A nanobody against a DUF370 domain-containing protein from Bacillota

This site mixes oily side chains on helices and strands with charged groups and loop backbone. A binder must cover the nonpolar surface without crowding it or burying polar groups unpaired. Structures and outcomes here are computed, so every statement about binding is a prediction from a modelled interface.

Target sequence: MFLHLGNDKLVPLREVIALFDLTETNAALNNDFLQMAKEAGFMIELTDEPVSCVITDKTIYLSPVSCGTLKARAEKRSWGM

Starting nanobody: EVQLVESGGGVVQPGGSLRLSCVASRITFGILFMAWYRQTPGNQRDWLATIMLGGRTNYADSVKGRFTVSRDNAKNTVYLQMNSLRPEDTALYYCRDAITGYWGQGTLVTVSS

Backbone model:
Amino acid sequence: MFLHLGNDKLVPLREVIALFDLTETNAALNNDFLQMAKEAGFMIELTDEPVSCVITDKTIYLSPVSCGTLKARAEKRSWGM
Amino acid sequence: EVQLVESGGGVVQPGGSLRLSCVASRITFGILFMAWYRQTPGNQRDWLATIMLGGRTNYADSVKGRFTVSRDNAKNTVYLQMNSLRPEDTALYYCRDAITGYWGQGTLVTVSS
């Protein structure tokens, strides 16, 4: 089972821990989280203008696909099985 | 809110070792992305190391090879093993939840003859 993050990137759905919407003020993410993840080498930027942040157990992805769309993709595949 | 409690600080001679612990509580998803920092009086907190849930780590050049960060997910605990300690390592050591930005209270490490 894989989740499509845009830009031809697929990740195993079981590895996805959290999704954050970057287009809204998000109290769960602190202001320097993204910079820390980038400097630590844990981040893959799939686009220059990300709208969502996908956290897996190994990697943090900045995705061009909205958080709502990613949730729908994850739920549809779960229900489809 | 997330609570972080550091422990394991103390006084040690140069060349010695200490192991710091950071226990997280009141967390919804477990510890995902944790970091260690240290601070001397009058200075900003300096980043030392990070560790992700899957065990990936990164270190500041100043401590690479001497410090090792590790985790015990069952205990919601991260550790900082500090070896070959130097007087310059004397500081207040903090853990931080990088996702939320919350800090622990700090634990004091003194390296002196």

Numbering is sequential along each chain, not by an antibody scheme. Every mutation is in the binder and is compared with the parent sequence, the best design so far.

Trial 1. Ala35Ile, in CDR1, leaves predicted affinity essentially unchanged. Alanine only grazes the target's Met36, whereas isoleucine rests against it, and binder Ile99 gains contact with target Leu29. The extra packing brings no clear benefit, and the parent sequence stays.

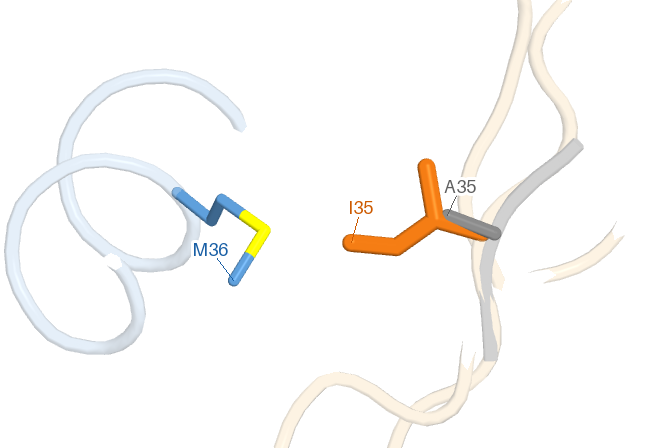
Ala35Ile beside target Met36, with the old side chain gray, the new one orange and target residues blue. Only one of the repeated predictions is pictured each time, with dashes for its possible hydrogen bonds; the discussion ignores those that don't recur across predictions.

Trial 2. With Leu32Ala (CDR1), Asn58Gly (CDR2) and Gly101Asn (CDR3) together, predicted affinity rises. Ala32 still touches target Ile17, and Asn101 has no steady partner. Gly58 gives up asparagine's hydrogen bond to the backbone of target Ala40, and a few packing contacts lapse elsewhere, but the binder's framework Trp47 now lies against target Met36, Glu39 and Ala40. Removing the asparagine may make room for that ring, though no mutation can be credited alone. This becomes the parent sequence.

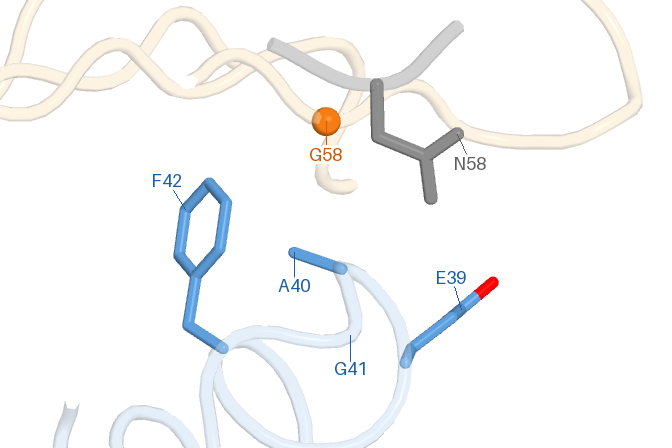
Asn58Gly near target Glu39, Ala40, Gly41 and Phe42.

Trial 3. Met52Arg, in CDR2, makes the modelled interface deteriorate sharply. Methionine lies against target Phe42, Asp57, Lys58 and Thr59, but the arginine variant cannot be placed reliably. A longer, charged side chain probably fits this spot poorly, and Met52 is retained.

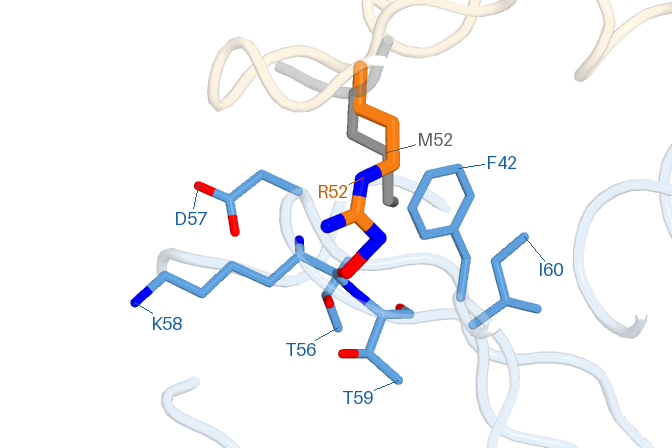
Met52Arg with target Phe42 and the stretch from Thr56 to Ile60.

Trial 4. Predicted affinity falls with Arg56Tyr, also in CDR2. Arginine hydrogen-bonds to target Thr59 and the backbone of Gly41 and Lys58, while leaning on Phe42 and Lys58. Tyrosine keeps only the Phe42 contact, presumably because a rigid ring with a hydroxyl cannot replace arginine's spread of hydrogen-bond donors. Arg56 stays.

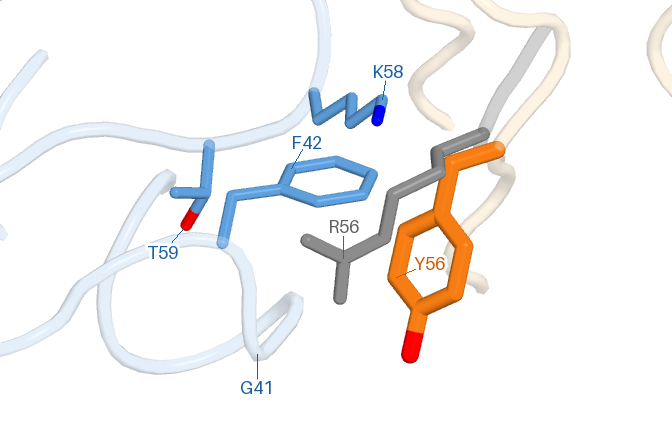
Arg56Tyr with target Gly41, Phe42, Lys58 and Thr59.

Trial 5. Leu53Phe, in CDR2, causes the modelled interface to deteriorate. Leucine touches target Ile17 and Asp57, while phenylalanine keeps only Ile17. Although binder Phe33 and Met52 gain packing, the flat ring seems to suit this position less well, and it is dropped.

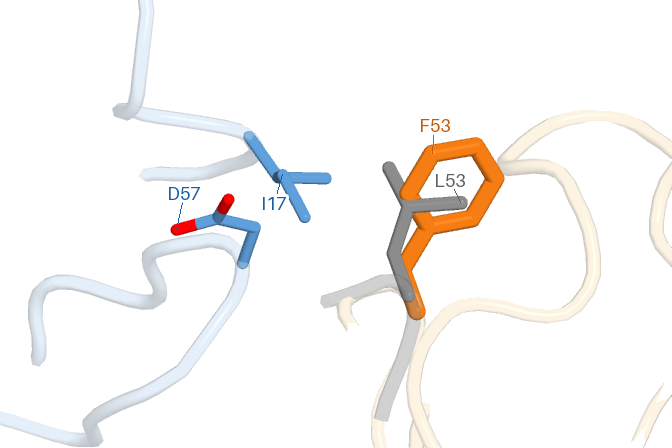
Leu53Phe with target Ile17 and Asp57.

Trial 6. With Phe33Leu in CDR1, predicted affinity rises. The binder's phenylalanine touches target Phe33, Met36, Phe42 and Ile60; leucine keeps just Phe33 and Ile60, while binder Met52 regains contact with Ile60. The smaller side chain may let its neighbours settle better into this hydrophobic patch. Leu33 joins the parent sequence.

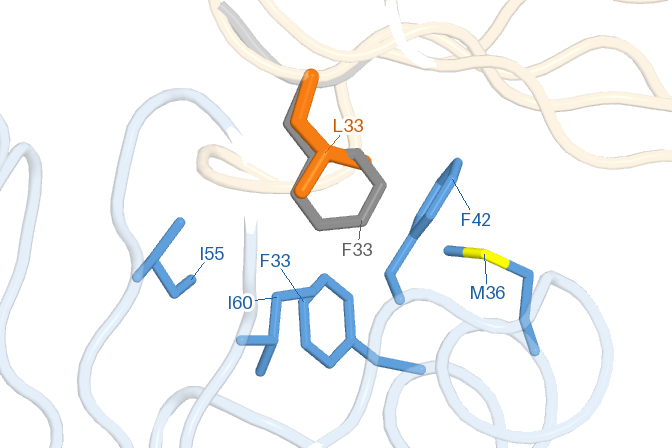
Phe33Leu among target Phe33, Met36, Phe42, Ile55 and Ile60.

Trial 7. Thr57Trp, in CDR2, makes predicted affinity fall. Both residues merely brush target Ala40 and Phe42, and binder Met52 loses target Ile60. The bulky ring may disturb the loop while adding no useful packing, and it is not kept.

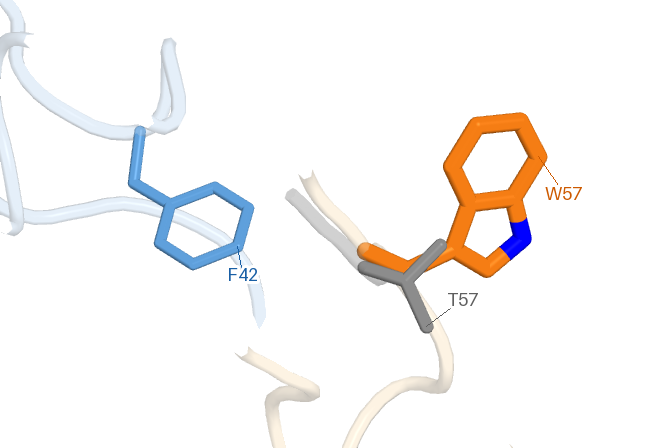
Thr57Trp near target Phe42.

Trial 8. Leu53Ile, Arg56Asn and Ala98Leu are combined, and the modelled interface deteriorates severely. Ile53 loses target Ile17, and the short Asn56 retains only the hydrogen bond to the backbone of target Lys58. In CDR3, Leu98 adds target Met36 to alanine's contact with target Phe33. Losing arginine is a plausible cause, given trial 4, but the effects cannot be separated. All are discarded.

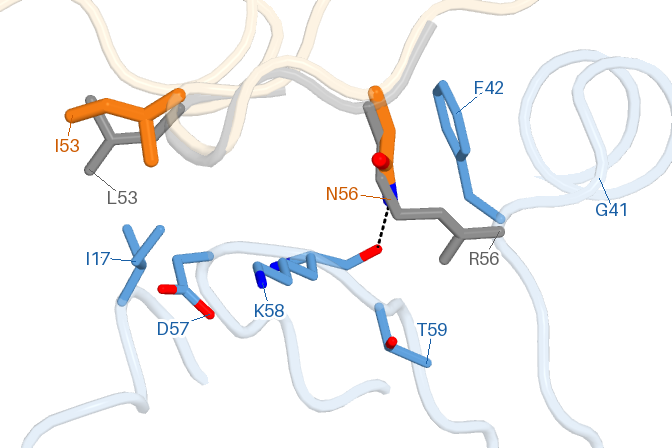
Arg56Asn and Leu53Ile with target Ile17, Gly41, Phe42 and Asp57 to Thr59.

Trial 9. Ala98Phe improves the modelled interface. Alanine reaches only target Phe33, whereas the ring also covers Met36, and these aromatic and sulfur-containing side chains are natural partners for it. Binder Leu33 gains target Ile55 and binder Asn101 gains target Leu29, although binder Arg56 loses its hydrogen bond to target Thr59. Phe98 enters the parent sequence.

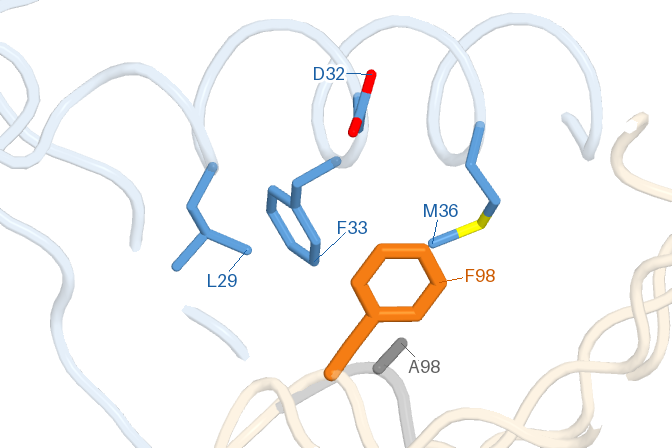
Ala98Phe beside target Leu29, Asp32, Phe33 and Met36.

Trial 10. When Gly30Ser, Leu33Phe and Phe98Glu come together, predicted affinity falls steeply. Position 30 in CDR1 has no steady contact either way, and the restored binder Phe33 resumes its broader packing. Glu98 still touches target Phe33 and Met36, but sets a charge against nonpolar surface. Binder Met52 and Leu53 lose packing, and binder Arg96 loses its salt bridge to target Asp32. Both the glutamate and the reversal of trial 6 may contribute, and the parent sequence stands.

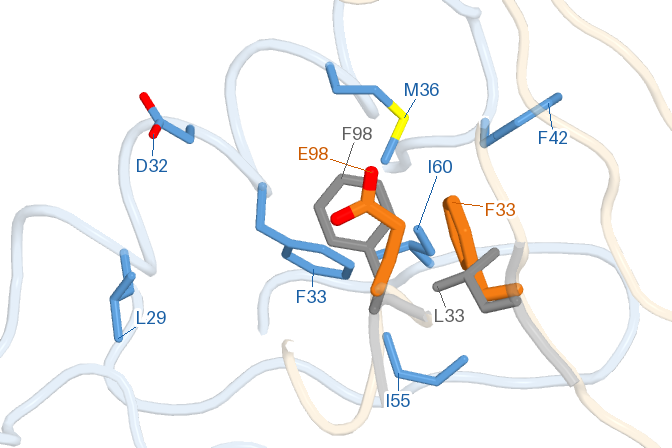
Leu33Phe and Phe98Glu with target Leu29, Asp32, Phe33, Met36, Phe42, Ile55 and Ile60.

Trial 11. After Arg96Lys, in CDR3, predicted affinity holds about level. Arginine forms a salt bridge with target Asp32, while lysine finds no lasting partner. The bridge apparently contributes little, perhaps because water competes for these charges. Without a gain, Arg96 remains.

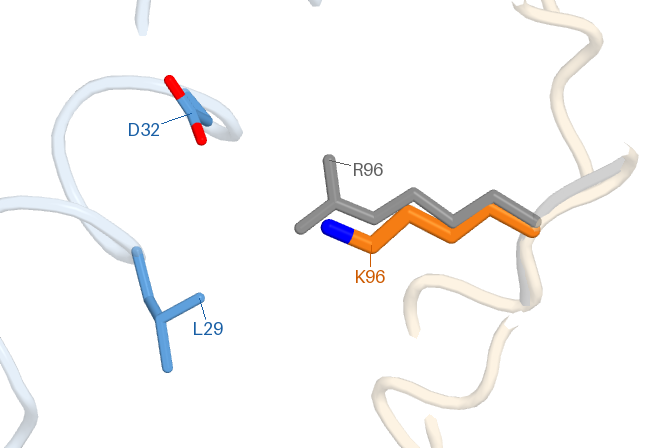
Arg96Lys near target Leu29 and Asp32.

Trial 12. Ile31Leu, in CDR1, makes no appreciable difference to the modelled interface. Neither of these similar side chains engages the target steadily, which fits the result. The parent sequence is unchanged.

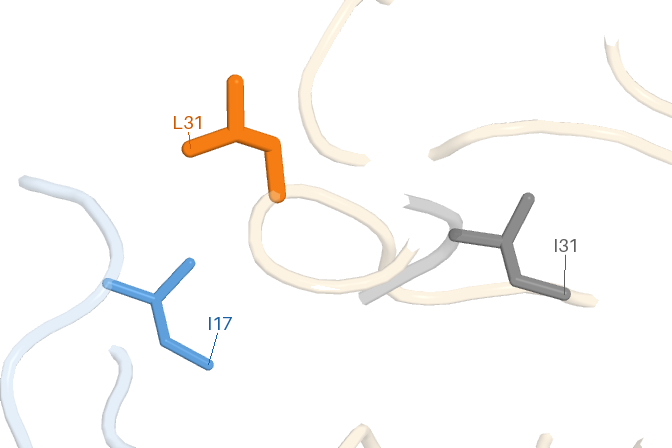
Ile31Leu near target Ile17, with the old binder laid onto the new pose.

Trial 13. Leu33Ile, Thr50Arg and Arg56Leu together make predicted affinity fall drastically. No dependable binding pose emerges, so the new contacts are unknown. In the parent sequence, CDR2's Thr50 sits against target Met36 and Phe42, where arginine could be too large and polar. Leucine cannot supply Arg56's hydrogen bonds, and isoleucine reshapes the side chain facing target Phe33 and Ile55. Any could be responsible, and none is kept.

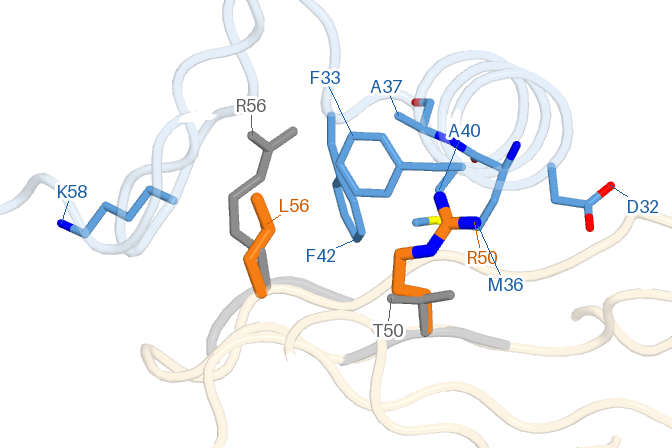
Arg56Leu and Thr50Arg, laid onto the earlier design's pose, with target Asp32, Phe33, Met36, Ala37, Ala40, Phe42 and Lys58.

Trial 14. The modelled interface deteriorates with Leu33Met. Methionine keeps the contact with target Phe33 but trades Ile55 for Ile60. Taken with trial 6, this suggests that leucine's compact, branched shape matters beyond simple hydrophobicity. Leu33 stays.

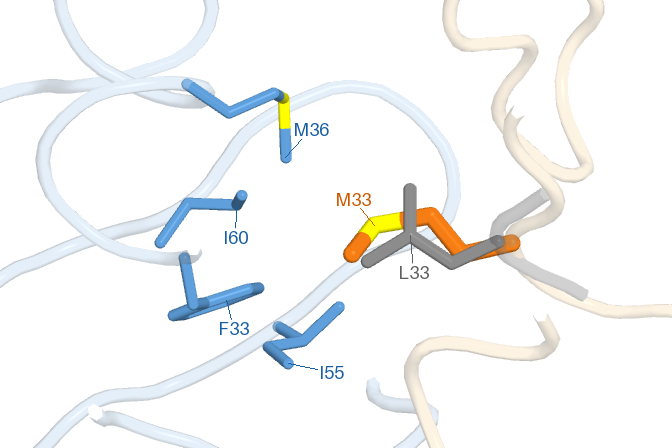
Leu33Met among target Phe33, Met36, Ile55 and Ile60.

Trial 15. Gly54Lys, in CDR2, leaves predicted affinity much as it was. The backbone-to-backbone hydrogen bond with target Asp57 survives, as it needs no side chain. Lysine touches Asp57 without forming a salt bridge, while binder Arg56 stops packing against target Lys58. The changes may offset each other, and Gly54 is retained.

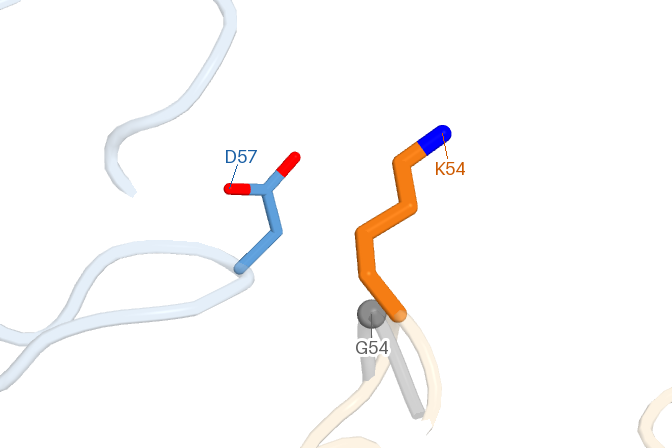
Gly54Lys beside target Asp57.

Trial 16. With Met52Tyr, predicted affinity falls a long way. Methionine nestles against target Phe42 and Asp57 through Ile60, whereas the tyrosine variant has no trustworthy pose. Alongside the arginine result, this suggests a space suited to a slim, flexible, nonpolar side chain. The parent sequence is kept.

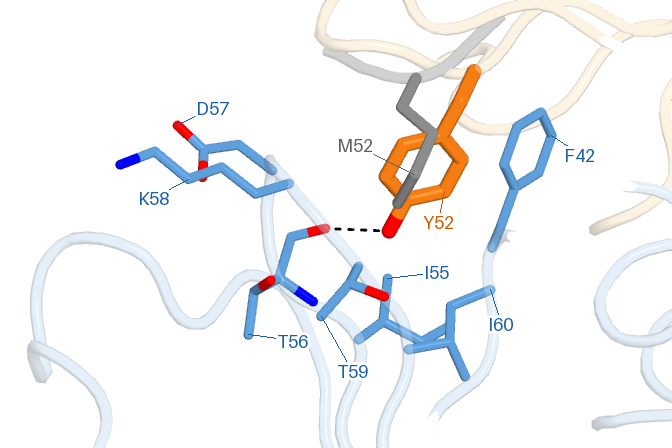
Met52Tyr with target Phe42 and the stretch from Ile55 to Ile60.

Trial 17. Phe98Val makes the modelled interface deteriorate. Valine still touches target Phe33 and Met36, but probably covers less of them. Binder Leu33, Met52 and Asn101 lose target Ile55, Ile60 and Leu29, respectively, and binder Arg56's restored hydrogen bond to target Thr59 evidently does not compensate. Phe98 remains.

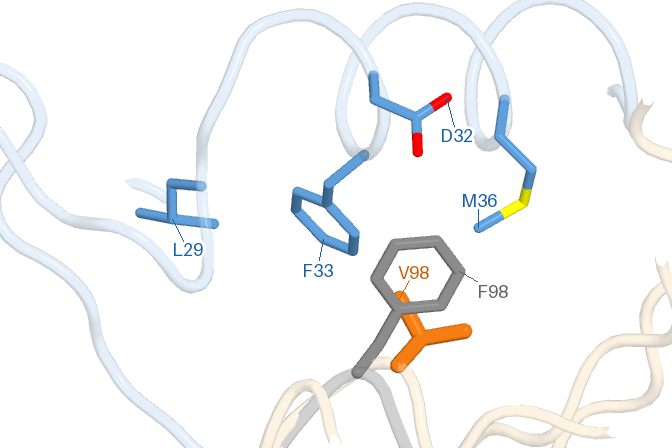
Phe98Val beside target Leu29, Asp32, Phe33 and Met36.

The best design comes from trial 9 and carries Leu32Ala, Phe33Leu, Asn58Gly, Ala98Phe and Gly101Asn. Its predicted affinity is far above that of the start, and its interface is modelled with moderate confidence.

Final nanobody: EVQLVESGGGVVQPGGSLRLSCVASRITFGIALMAWYRQTPGNQRDWLATIMLGGRTGYADSVKGRFTVSRDNAKNTVYLQMNSLRPEDTALYYCRDFITNYWGQGTLVTVSS

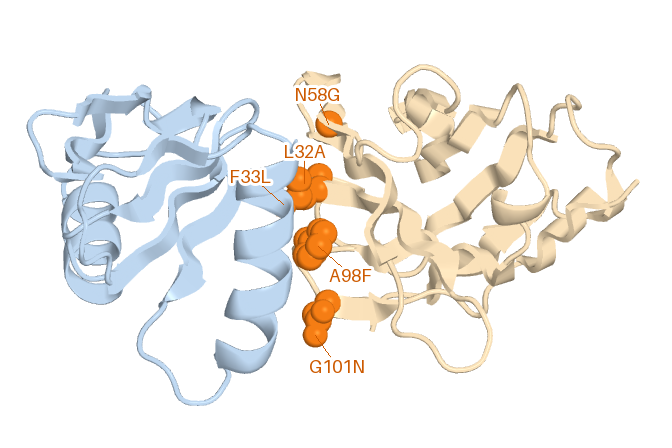
The final complex, with the target pale blue, the binder pale orange and side chains that differ from the start as orange spheres.

For this target, the predictions favor well-fitted nonpolar packing next to hydrogen bonds with loop backbone. On the binder, that means an aromatic ring at 98 over target Phe33 and Met36, a compact leucine at 33, and a flexible methionine at 52 against target Phe42 and Ile60. They also favor leucine at 53 beside target Ile17, and arginine at 56 reaching the backbone of target Gly41 and Lys58. Binder Trp47 and Thr50 cover the area around target Met36, although Trp47's contacts arrive with a group of mutations whose separate values are unknown.

Binder positions 31, 35, 54 and 96 tolerate the substitutions tried, without predicted gain. The models argue against arginine or tyrosine at 52, phenylalanine or methionine at 33, phenylalanine at 53, tryptophan at 57, shrinking the side chain at 98, and giving up the hydrogen bonds that Arg56 makes to the target's backbone.